The binder covered a largely helical face of a bacterial protein containing the fourth winged-helix domain of elongation factor SelB, and reached onto the neighbouring strands and loops. The structures were modelled and the outcomes computed, so every effect on binding is a prediction rather than a measurement.

The target sequence was: MQVPSPDELINTLKLDRNTARKIIQLMVKENALVKISDDMLIHRATVDKLIADVKALKSKNPKMGVGEFKDLTGVSRKFAIPLLEYLDRQRVTRRVGDERMIL

The starting antibody Fv was: VH: QVQLQQSGAELAKPGASVNLSCKASGYTFTSGEMHWVKQRPGQGLEWIGYIKPKFGIASYNQQFKDKATLTADKSSSTAYMQLSRLTYEDSSVYYCARSNKYLLGIFSYFDVWGTGTTVTVSS VL: DVLMTQIPLSLPVSLGDQASISCRSSQNLIDLLGNNGLEWYLQKPGQSPKLLIYKGSNRASGVPDRFSGSGSGTDFTLKISRVEAEDLGVYYCFQGFAVTLTFGSGTKLEIK

Folding the sequences together gives this model.
């Protein structure tokens, strides 16, 4: 699974760059888009499904490595690390060495 | 060809439980999600939830979390739904449906549906 | 939950008529790549539901080209250019996007 960059998203809006950037900023402010990292925006519905699946995994195995996360989500490592760091900030996971504990 | 064969009709009393099965063939059972949908007689469709057979994890519509339990047996390529504490409102046709997803998206769409299982709850 | 509102609930037609069914979602169904999470299903009498349209406008395998889906954001339309007897049944819009998946209430396409 690939995620478009902010520039790719801007290019699809058929608007001048400043107006497109303001619309994206408004969508982030209103929680329609979630800023995972500077280069990564994800729709709120996608993030919610991700969190639900990770929380459901806790009862099977509360420890999750990057490999297991990639298997669960279908994302490449490039997208997996920012998403895991986001989950850490949201207190869905906590980093423990090379793994995450699902909270 | 992809097929979802569901178990036969169930007649049950209020308060009982039933187990419904959905046997998959023609594709890799562990490659996606199996969803369940309820349809009361003469009524519309209600989504119940899904199971990811590879991981044994399930997600539920909040309205069904205390009613339905979703499991899967990878060795027989069969998904199961248990309905507990049956009431007359549980009398319905229940469908399983295979989810397929877009590349680069997470949208679910049900490209193959099971044959349906009728559950009748009566005294 | 995402509310899916269908209009009309019943659509009486004569064979050969054009038919149009509307669906409105309470939330935007477009992903970051511009893909539409709106789907249409047809349930013919006595049958399981069958996928008709996915991604808002893509016809599923075996679906005739007289069926077309359109719309964006929160407003979606299914059109049938010339209704045939095999098209009768209940049409459901559906969003496969959110955590809780939801169907519209259905539109029964039936003979006048």
């Amino acid at each position: 699974m690939q995620v478009p960059s902010p520039d790719e998203l801007i290019n699809t809006l058929k608007l001048d760059r400043n107006t497109a950037r303001k619309i994206i900023q408004l969508m982030v402010k209103e929680n329609a888009l979630v800023k995972i990292s500077d280069d990564m925006l994800i729709h709120r519905a996608t993030v919610d499904k991700l969190i639900a699946d990770v929380k459901a995994l806790k009862s099977k195995n509360p420890k999750m490595g990057v490999g297991e996360f990639k298997d669960l989500t279908g994302v490449s490592r490039k997208f997996a690390i920012p998403l895991l760091e986001y989950l850490d900030r949201q207190r869905v996971t906590r980093r423990v060495g090379d793994e995450r504990m699902i909270l | 060809q992809v097929q979802l064969q569901q178990s036969g009709a169930e007649l049950a009393k209020p308060g009982a439980s039933v187990n419904l099965s959905c046997k998959a063939s023609g594709y890799t059972f562990t490659s996606g999600e199996m969803h369940w949908v309820k349809q009361r007689p003469g009524q519309g469709l209600e989504w119940i939830g899904y199971i990811k057979p590879k991981f044994g994890i399930a997600s539920y519509n909040q309205q069904f979390k205390d009613k339905a339990t979703l499991t899967a047996d990878k060795s027989s390529s069969t998904a199961y739904m248990q309905l507990s504490r049956l009431t007359y409102e549980d009398s319905s046709v229940y469908y399983c449906a295979r989810s397929n997803k877009y590349l680069l998206g997470i949208f679910s769409y049900f490209d193959v549906w099971g044959t349906g299982t009728t559950v009748t709850v009566s005294s | 939950d995402v509310l899916m509102t269908q209009i009309p609930l019943s659509l009486p037609v004569s064979l050969g008529d054009q038919a149009s069914i509307s669906c409105r979602s309470s939330q935007n169904l477009i992903d970051l790549l511009g893909n539409n999470g709106l789907e249409w299903y047809l349930q013919k009498p006595g049958q399981s539901p069958k996928l008709l349209i996915y991604k808002g406008s893509n016809r599923a395998s075996g679906v005739p080209d007289r069926f077309s889906g359109s719309g964006s954001g929160t407003d979606f339309t299914l059109k049938i250019s010339r209704v045939e007897a095999e098209d009768l049944g209940v049409y459901y819009c559906f969003q496969g996007f959110a955590v809780t998946l939801t169907f519209g209430s259905g539109t029964k396409l039936e003979i006048k």

Numbering is sequential along each chain, not by an antibody scheme. Binder residues are marked heavy or light, and unmarked residues belong to the target.

At the outset, heavy E33 formed a salt bridge with K49, while heavy Y50 and heavy K52 engaged D53 on the same helix. Heavy F55 and heavy I57 of CDR-H2 lay alongside, CDR-H3 reached M1 and T46, and the light chain covered P4, L33 and parts of the stretch from H43 to K49. Each variant was made from the working design, the best one up to that point.

For heavy F55Y with light N28S, predicted binding to the target was lower. The phenylalanine had rested against D71 and L72, whereas light N28 had no regular contact. A new hydroxyl might have been awkward to bury there, but the variant could not be placed reliably, so the cause stayed open.

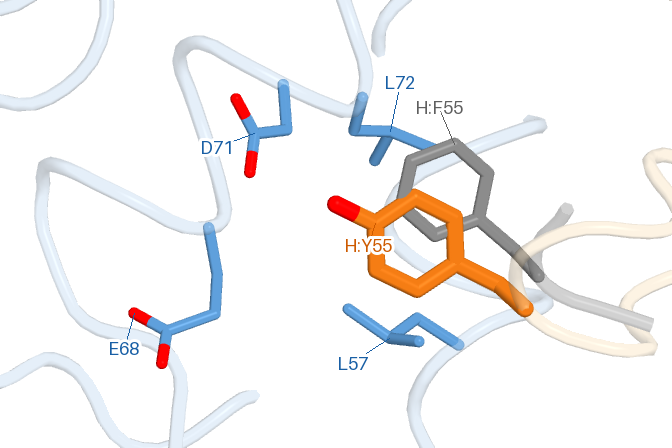
Heavy F55Y is shown with the old side chain gray, the new one orange, and target L57, E68, D71 and L72 blue. Throughout, dashed lines are the polar contacts of just the one model drawn; the text goes by what most predictions agree on, which may be fewer bonds.

Under heavy L104P and light N28K, modelled binding was essentially unaffected. Proline in CDR-H3 met M1 as leucine had, and the lysine in CDR-L1 found no lasting partner. Light L32 picked up H43, but with no clear benefit the starting design was kept.

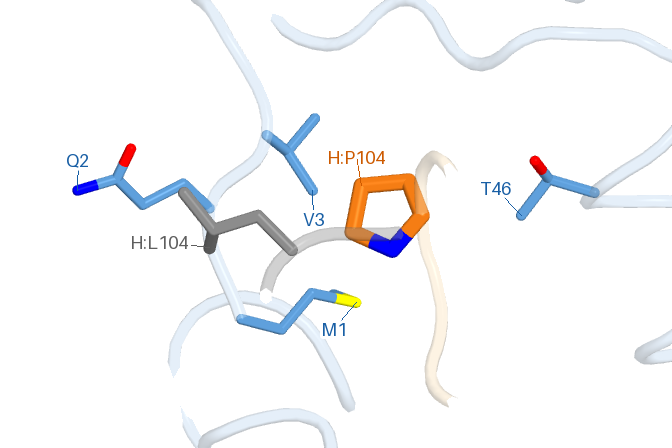
Heavy L104P is shown near target M1, Q2, V3 and T46, with the old binder laid onto the new pose.

The variant with heavy I57V, heavy I106V, light L32M and light G37A was predicted to be about as good a binder as the working design. Each valine was a carbon shorter than its predecessor: heavy V57 kept A56 and L57 but lost D53, and heavy V106 let go of T46. Light M32 exchanged target L33 for P4, I42 and H43, while light position 37 stayed off the interface. Gains and losses may have cancelled, and nothing was carried forward.

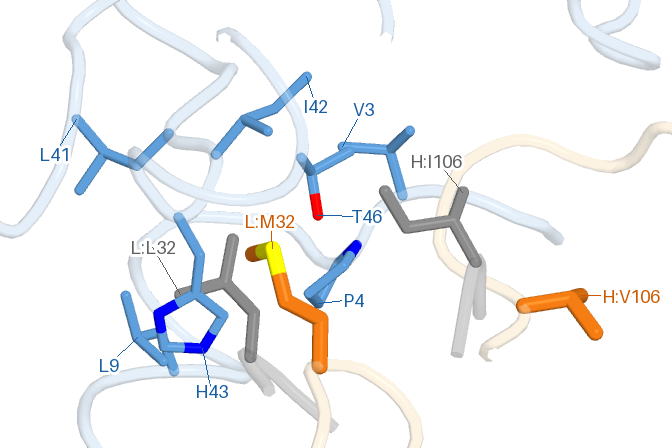
Light L32M and heavy I106V are shown with target P4, L9, I42, H43 and T46.

Heavy G56Q with heavy I57R was predicted to render the binder far less potent. In CDR-H2, the glycine had grazed K60 and the isoleucine had lain along D53, A56 and L57. No dependable pose emerged. Glycine permits turns that other residues resist, and arginine would put a charge on a partly nonpolar patch, so either swap could have been responsible.

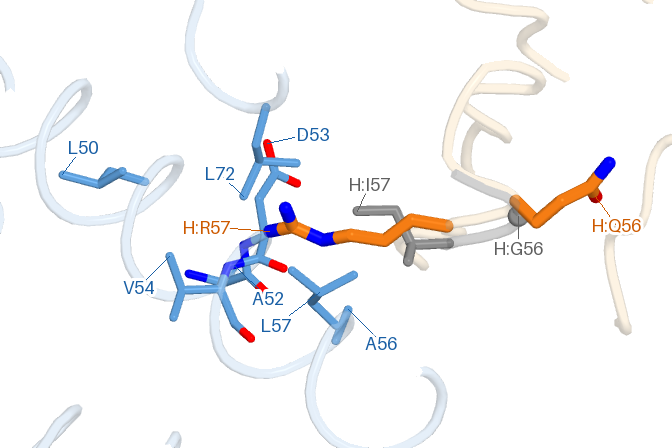
Heavy I57R and heavy G56Q are laid onto the earlier design's pose, beside target D53, A56 and L57.

For light L32M with light L101Y, computed binding was higher. Where the CDR-L1 leucine had met target L33, the longer, flexible methionine spread across P4, L9, I42 and H43, a mostly hydrophobic surface. The CDR-L3 tyrosine just reached K49, which its leucine had not, and heavy L104 gained contact with T73. The methionine had brought no net gain in its earlier combination, so I could not credit it alone. Both swaps entered the working design.

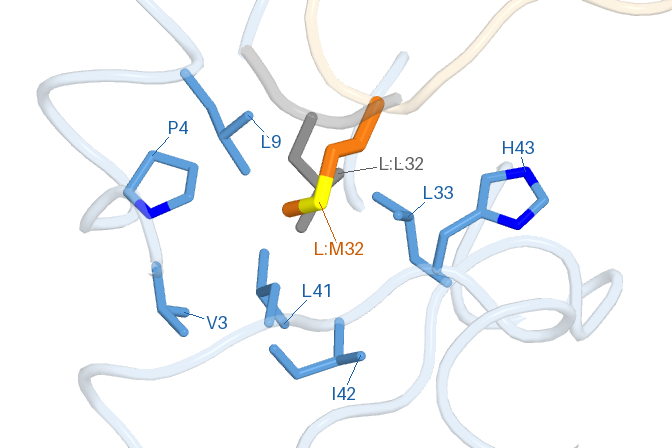
Light L32M is shown among target P4, L9, L33, L41, I42 and H43.

Under heavy E33D, heavy Y102P, heavy I106V and light L33F, predicted binding was worse. Aspartate kept the charge in CDR-H1 but lost the salt bridge to K49, presumably for lack of reach. Heavy P102 met M1 instead of skimming D71, L72 and G74, and heavy L104 lost a backbone hydrogen bond with T73, suggesting a reshaped loop. Heavy V106 held T46 but not H43, while light F33 stayed on P4. New contacts to K49 from light Y101 and the backbone of light G96 did not compensate.

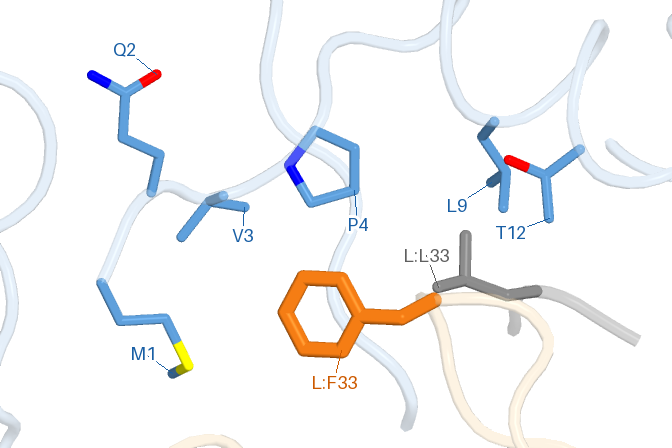
Light L33F is shown near target M1, P4, L9 and T12.

Against this target, the variant with heavy K52Q and light V99Y was modelled as a worse binder than the working design. The lysine had made a salt bridge to D53 and a hydrogen bond to the L72 backbone; glutamine offered only a neutral hydrogen bond to D53. Light position 99 moved from D48 to A52. I suspected the lost salt bridge outweighed any relief from removing a positive charge near K49, though the tyrosine may have contributed.

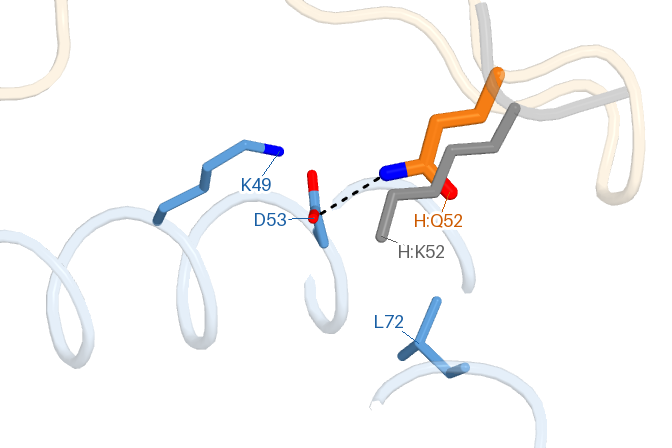
Heavy K52Q is shown with target K49, D53 and L72.

Heavy L104Y, heavy G105Y, light F97S and light Y101D together were predicted to make the binder less potent. Heavy L104 had nestled against T46, T73 and V75, bonded backbone to backbone with T73. Its replacement kept only V75 and met M1 and V3, while heavy position 105 left the fringe of T46 and K49 for M1. The rings may have been too bulky for the loop's former seat. Light S97 gave up packing against H43, light D101 only brushed K49, and heavy K54 lost a salt bridge to D71.

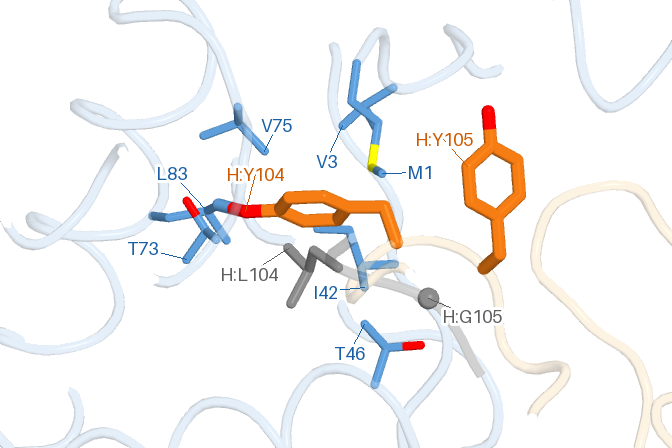
Heavy L104Y and heavy G105Y are shown with target M1, V3, T46, T73 and V75.

For heavy E33F with heavy L104Y, predicted binding was far lower. Phenylalanine could not replace the glutamate's salt bridge to K49, and tyrosine again displaced the leucine seated against T46, T73 and V75. Disturbing a charged and a hydrophobic anchor together was a plausible cause, but there was no trustworthy pose to check it against.

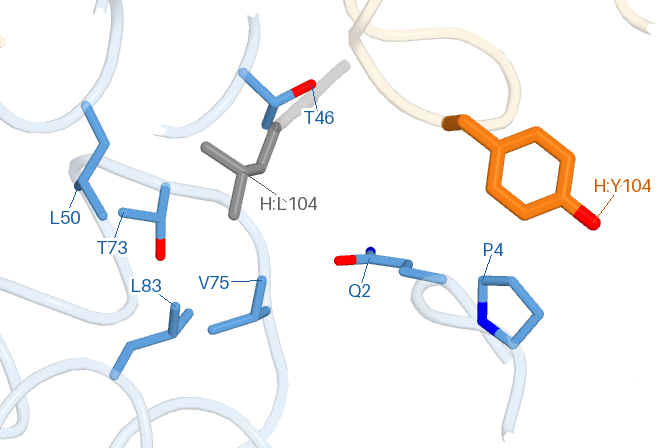
Heavy L104Y is laid onto the earlier design's pose, among target T46, L50, T73 and V75.

Under heavy F55H and heavy I106S, computed binding was worse. Histidine stayed on L72 and hydrogen-bonded to D71, but lacked the phenylalanine's contact with L57. Serine lost the isoleucine's hold on H43 and T46, and the backbone bond between heavy L104 and T73 went too. The new polar contact apparently did not repay the lost nonpolar packing.

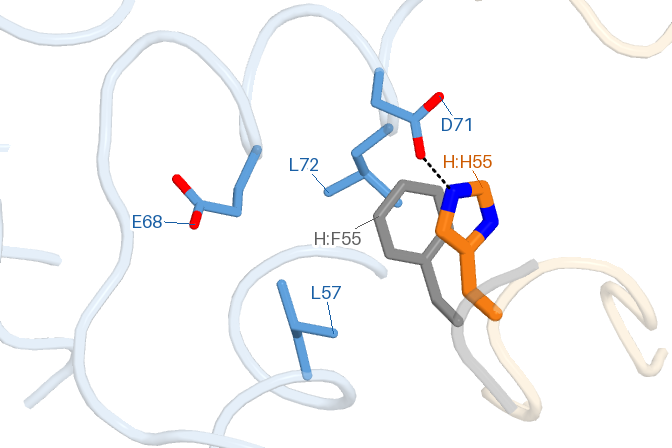
Heavy F55H is shown with target L57, E68, D71 and L72.

The variant combining heavy Y50H, heavy K52Y, heavy L104Q and light M32V was predicted to be a far worse binder than the working design. It replaced the side chains bonded to D53, made the leucine beside V75 polar, and shortened the residue spanning P4, L9, I42 and H43. With so much altered and its placement uncertain, the loss could not be apportioned.

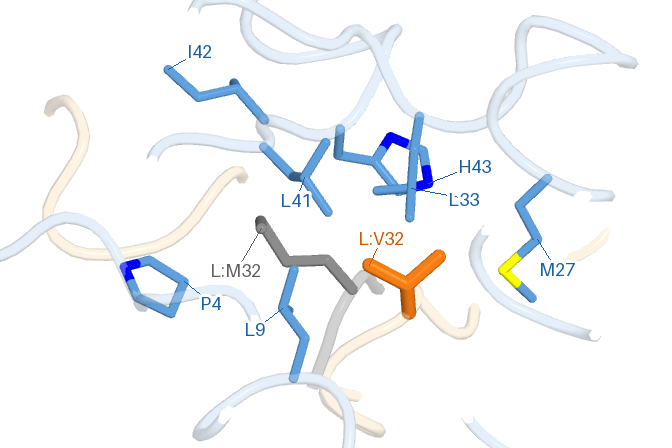
Light M32V is shown among target P4, L9, L33, I42 and H43.

Heavy K101N with light L33G was predicted to render the binder more potent, and both swaps joined the working design. The contacts did not explain it. Neither residue at heavy position 101 held the target steadily, light G33 traded packing against P4 for a faint touch on T12, and heavy K54 lost its packing with D71. Heavy K101 had sat near K49 in the starting model, so reduced repulsion was one possibility, and a more pliable CDR-L1 another.

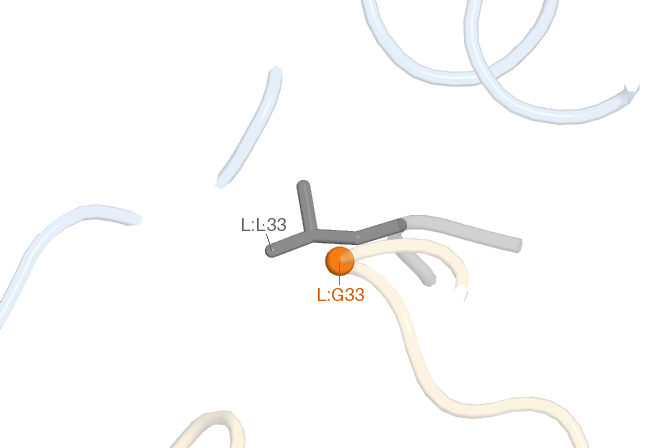
Light L33G is shown with the old binder laid onto the new pose and no target residue close enough to draw.

For heavy S99Q, heavy L103M, heavy S108T and light V99L, modelled binding was higher. Heavy M103 settled against M1 and G74, where leucine had only skimmed M1 and T73. Heavy T108 turned a glancing contact with K49 into a hydrogen bond, and light L99 leaned on that lysine, whereas the valine had by then no stable partner. Heavy K52 no longer crowded K49, and heavy position 99 remained out of contact. A snugger enclosure of K49 seemed a likely contributor, though no swap was isolated. All four were carried forward.

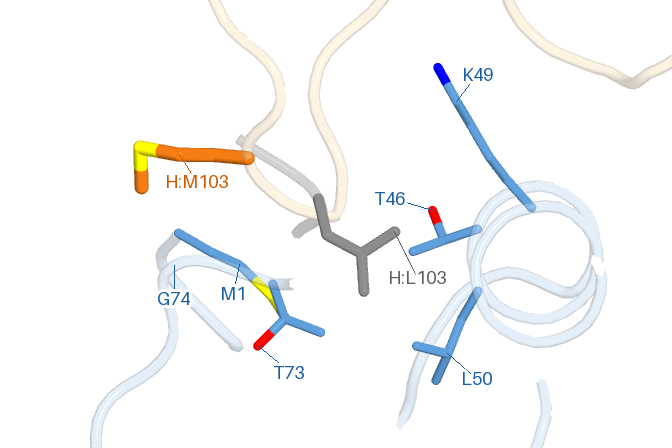
Heavy L103M is shown with target M1, K49, T73 and G74.

Under heavy I57V and heavy N100Q, predicted binding was little changed. Valine again kept A56 and L57 while losing D53, suggesting that this contact was dispensable. Heavy position 100 had no steady partner either way. Heavy M103 slipped off G74 and heavy T108 lost its bond to K49 without evident cost, and the working design stood.

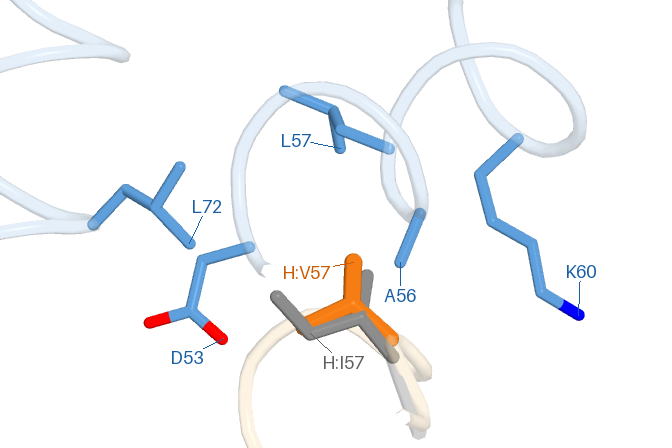
Heavy I57V is shown beside target D53, A56, L57 and K60.

Against the target, the variant with heavy F55R and light Y101D was computed to be a far worse binder than the working design. The phenylalanine had covered D71 and L72, and the tyrosine was by now hydrogen-bonded to K49. On paper, the new charges complemented D71 and K49, yet no convincing pose formed. Stripping water from charged groups may have cost more than they could recover.

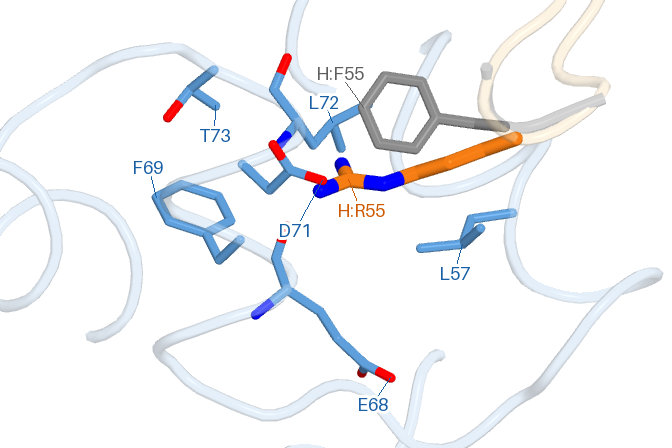
Heavy F55R is laid onto the earlier design's pose, near target L57, E68, D71 and L72.

Heavy M103Y with light Y101D was predicted to leave the binder far less potent. Heavy Y103 retained M1 but not G74, and light D101 lost the hydrogen bond to K49, probably being too short despite its favourable charge. The effects spread along CDR-H3, where heavy L104 came off T73 and heavy T108 stopped bonding to K49. A new bond from the heavy G56 backbone to K60 did not offset this.

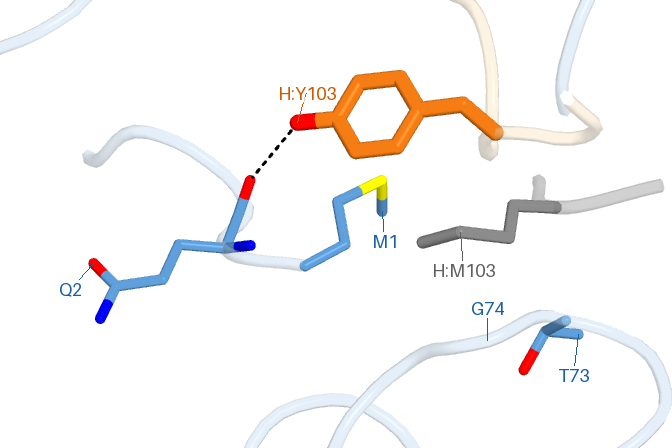
Heavy M103Y is shown with target M1, Q2, T73 and G74.

For heavy L104H with light M32S, expected binding was lower. The leucine had been surrounded by M1, T46, L50, T73 and V75, none of which histidine held. Serine kept I42 and H43 but surrendered P4, L9, L33 and L41 of the target. Heavy M103 also lost G74, and heavy T108 its bond to K49. Both swaps put polar groups at largely nonpolar sites, the likeliest reason for the decline.

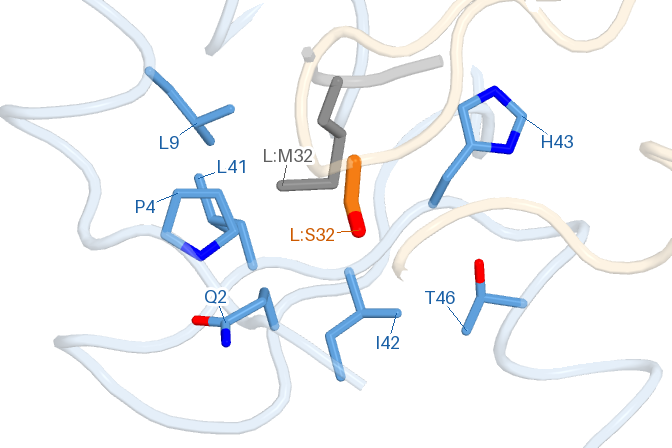
Light M32S is shown among target P4, L9, L41, I42 and H43.

Under heavy M103L, heavy T108S, light G33L and light Y101L, all returns to starting residues, predicted binding was far worse. Heavy S108 and light L101 made no hydrogen bonds to K49, heavy L103 shifted from M1 and G74 to Q2, and heavy L104 lost M1 and L50. Light L33 regained P4 and heavy Y50 bonded to K49, without rescuing the variant. This supported the four replaced residues as a group, without ranking them.

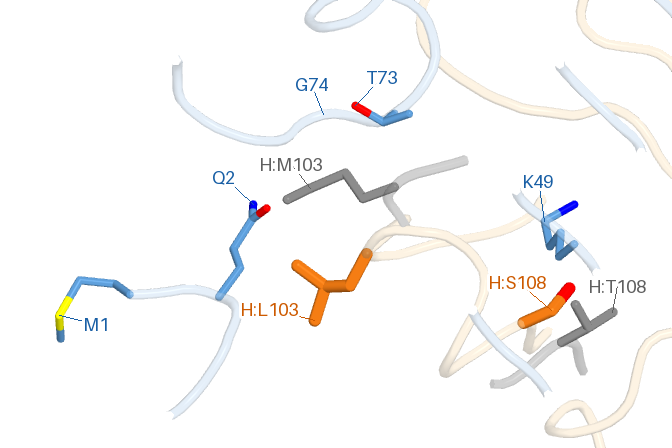
Heavy M103L and heavy T108S are shown with target M1, Q2, K49, T73 and G74.

The best design overall carried heavy S99Q, K101N, L103M and S108T, together with light L32M, L33G, V99L and L101Y. It was predicted to bind far better than the start, and its interface was modelled with confidence.

Its sequence was: VH: QVQLQQSGAELAKPGASVNLSCKASGYTFTSGEMHWVKQRPGQGLEWIGYIKPKFGIASYNQQFKDKATLTADKSSSTAYMQLSRLTYEDSSVYYCARQNNYMLGIFTYFDVWGTGTTVTVSS VL: DVLMTQIPLSLPVSLGDQASISCRSSQNLIDMGGNNGLEWYLQKPGQSPKLLIYKGSNRASGVPDRFSGSGSGTDFTLKISRVEAEDLGVYYCFQGFALTYTFGSGTKLEIK

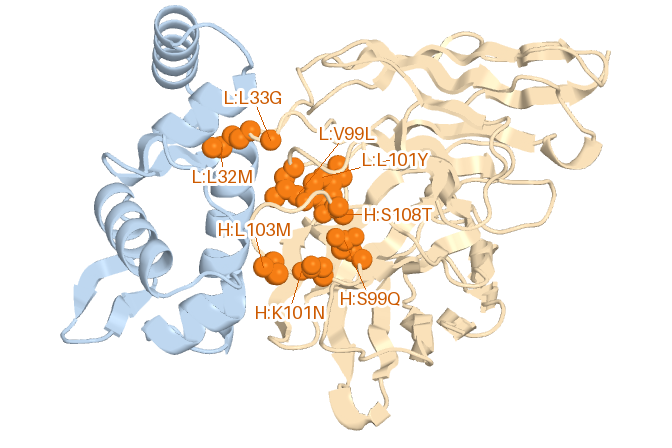
The final complex is shown with the target pale blue, the binder pale orange, and side chains that differ from the start as orange spheres.

The predictions favoured a binder that surrounded K49, with a full-length glutamate at heavy 33, hydrogen bonds from heavy T108 and light Y101, and packing from heavy Y50 and light L99. Nearby, D53 was served by the heavy Y50 hydroxyl and the charge of heavy K52, and D71 by heavy K54 and, at its backbone, heavy Y102.

Around that polar centre, they favoured nonpolar side chains of fitting shape: leucine at heavy 104 with its backbone paired to T73, methionine at light 32 across the patch around P4 and I42, and methionine at heavy 103 against M1 and G74. Phenylalanines at heavy 55 and light 97 covered L72 and H43, and heavy 57 accepted isoleucine or valine. Since swaps always came in groups, the cautions are inferences, but the predictions went against designs that shortened or removed the charged partners of K49 and D53, put aspartate at light 101, made heavy 55 more polar, or placed aromatic or polar side chains at heavy 104.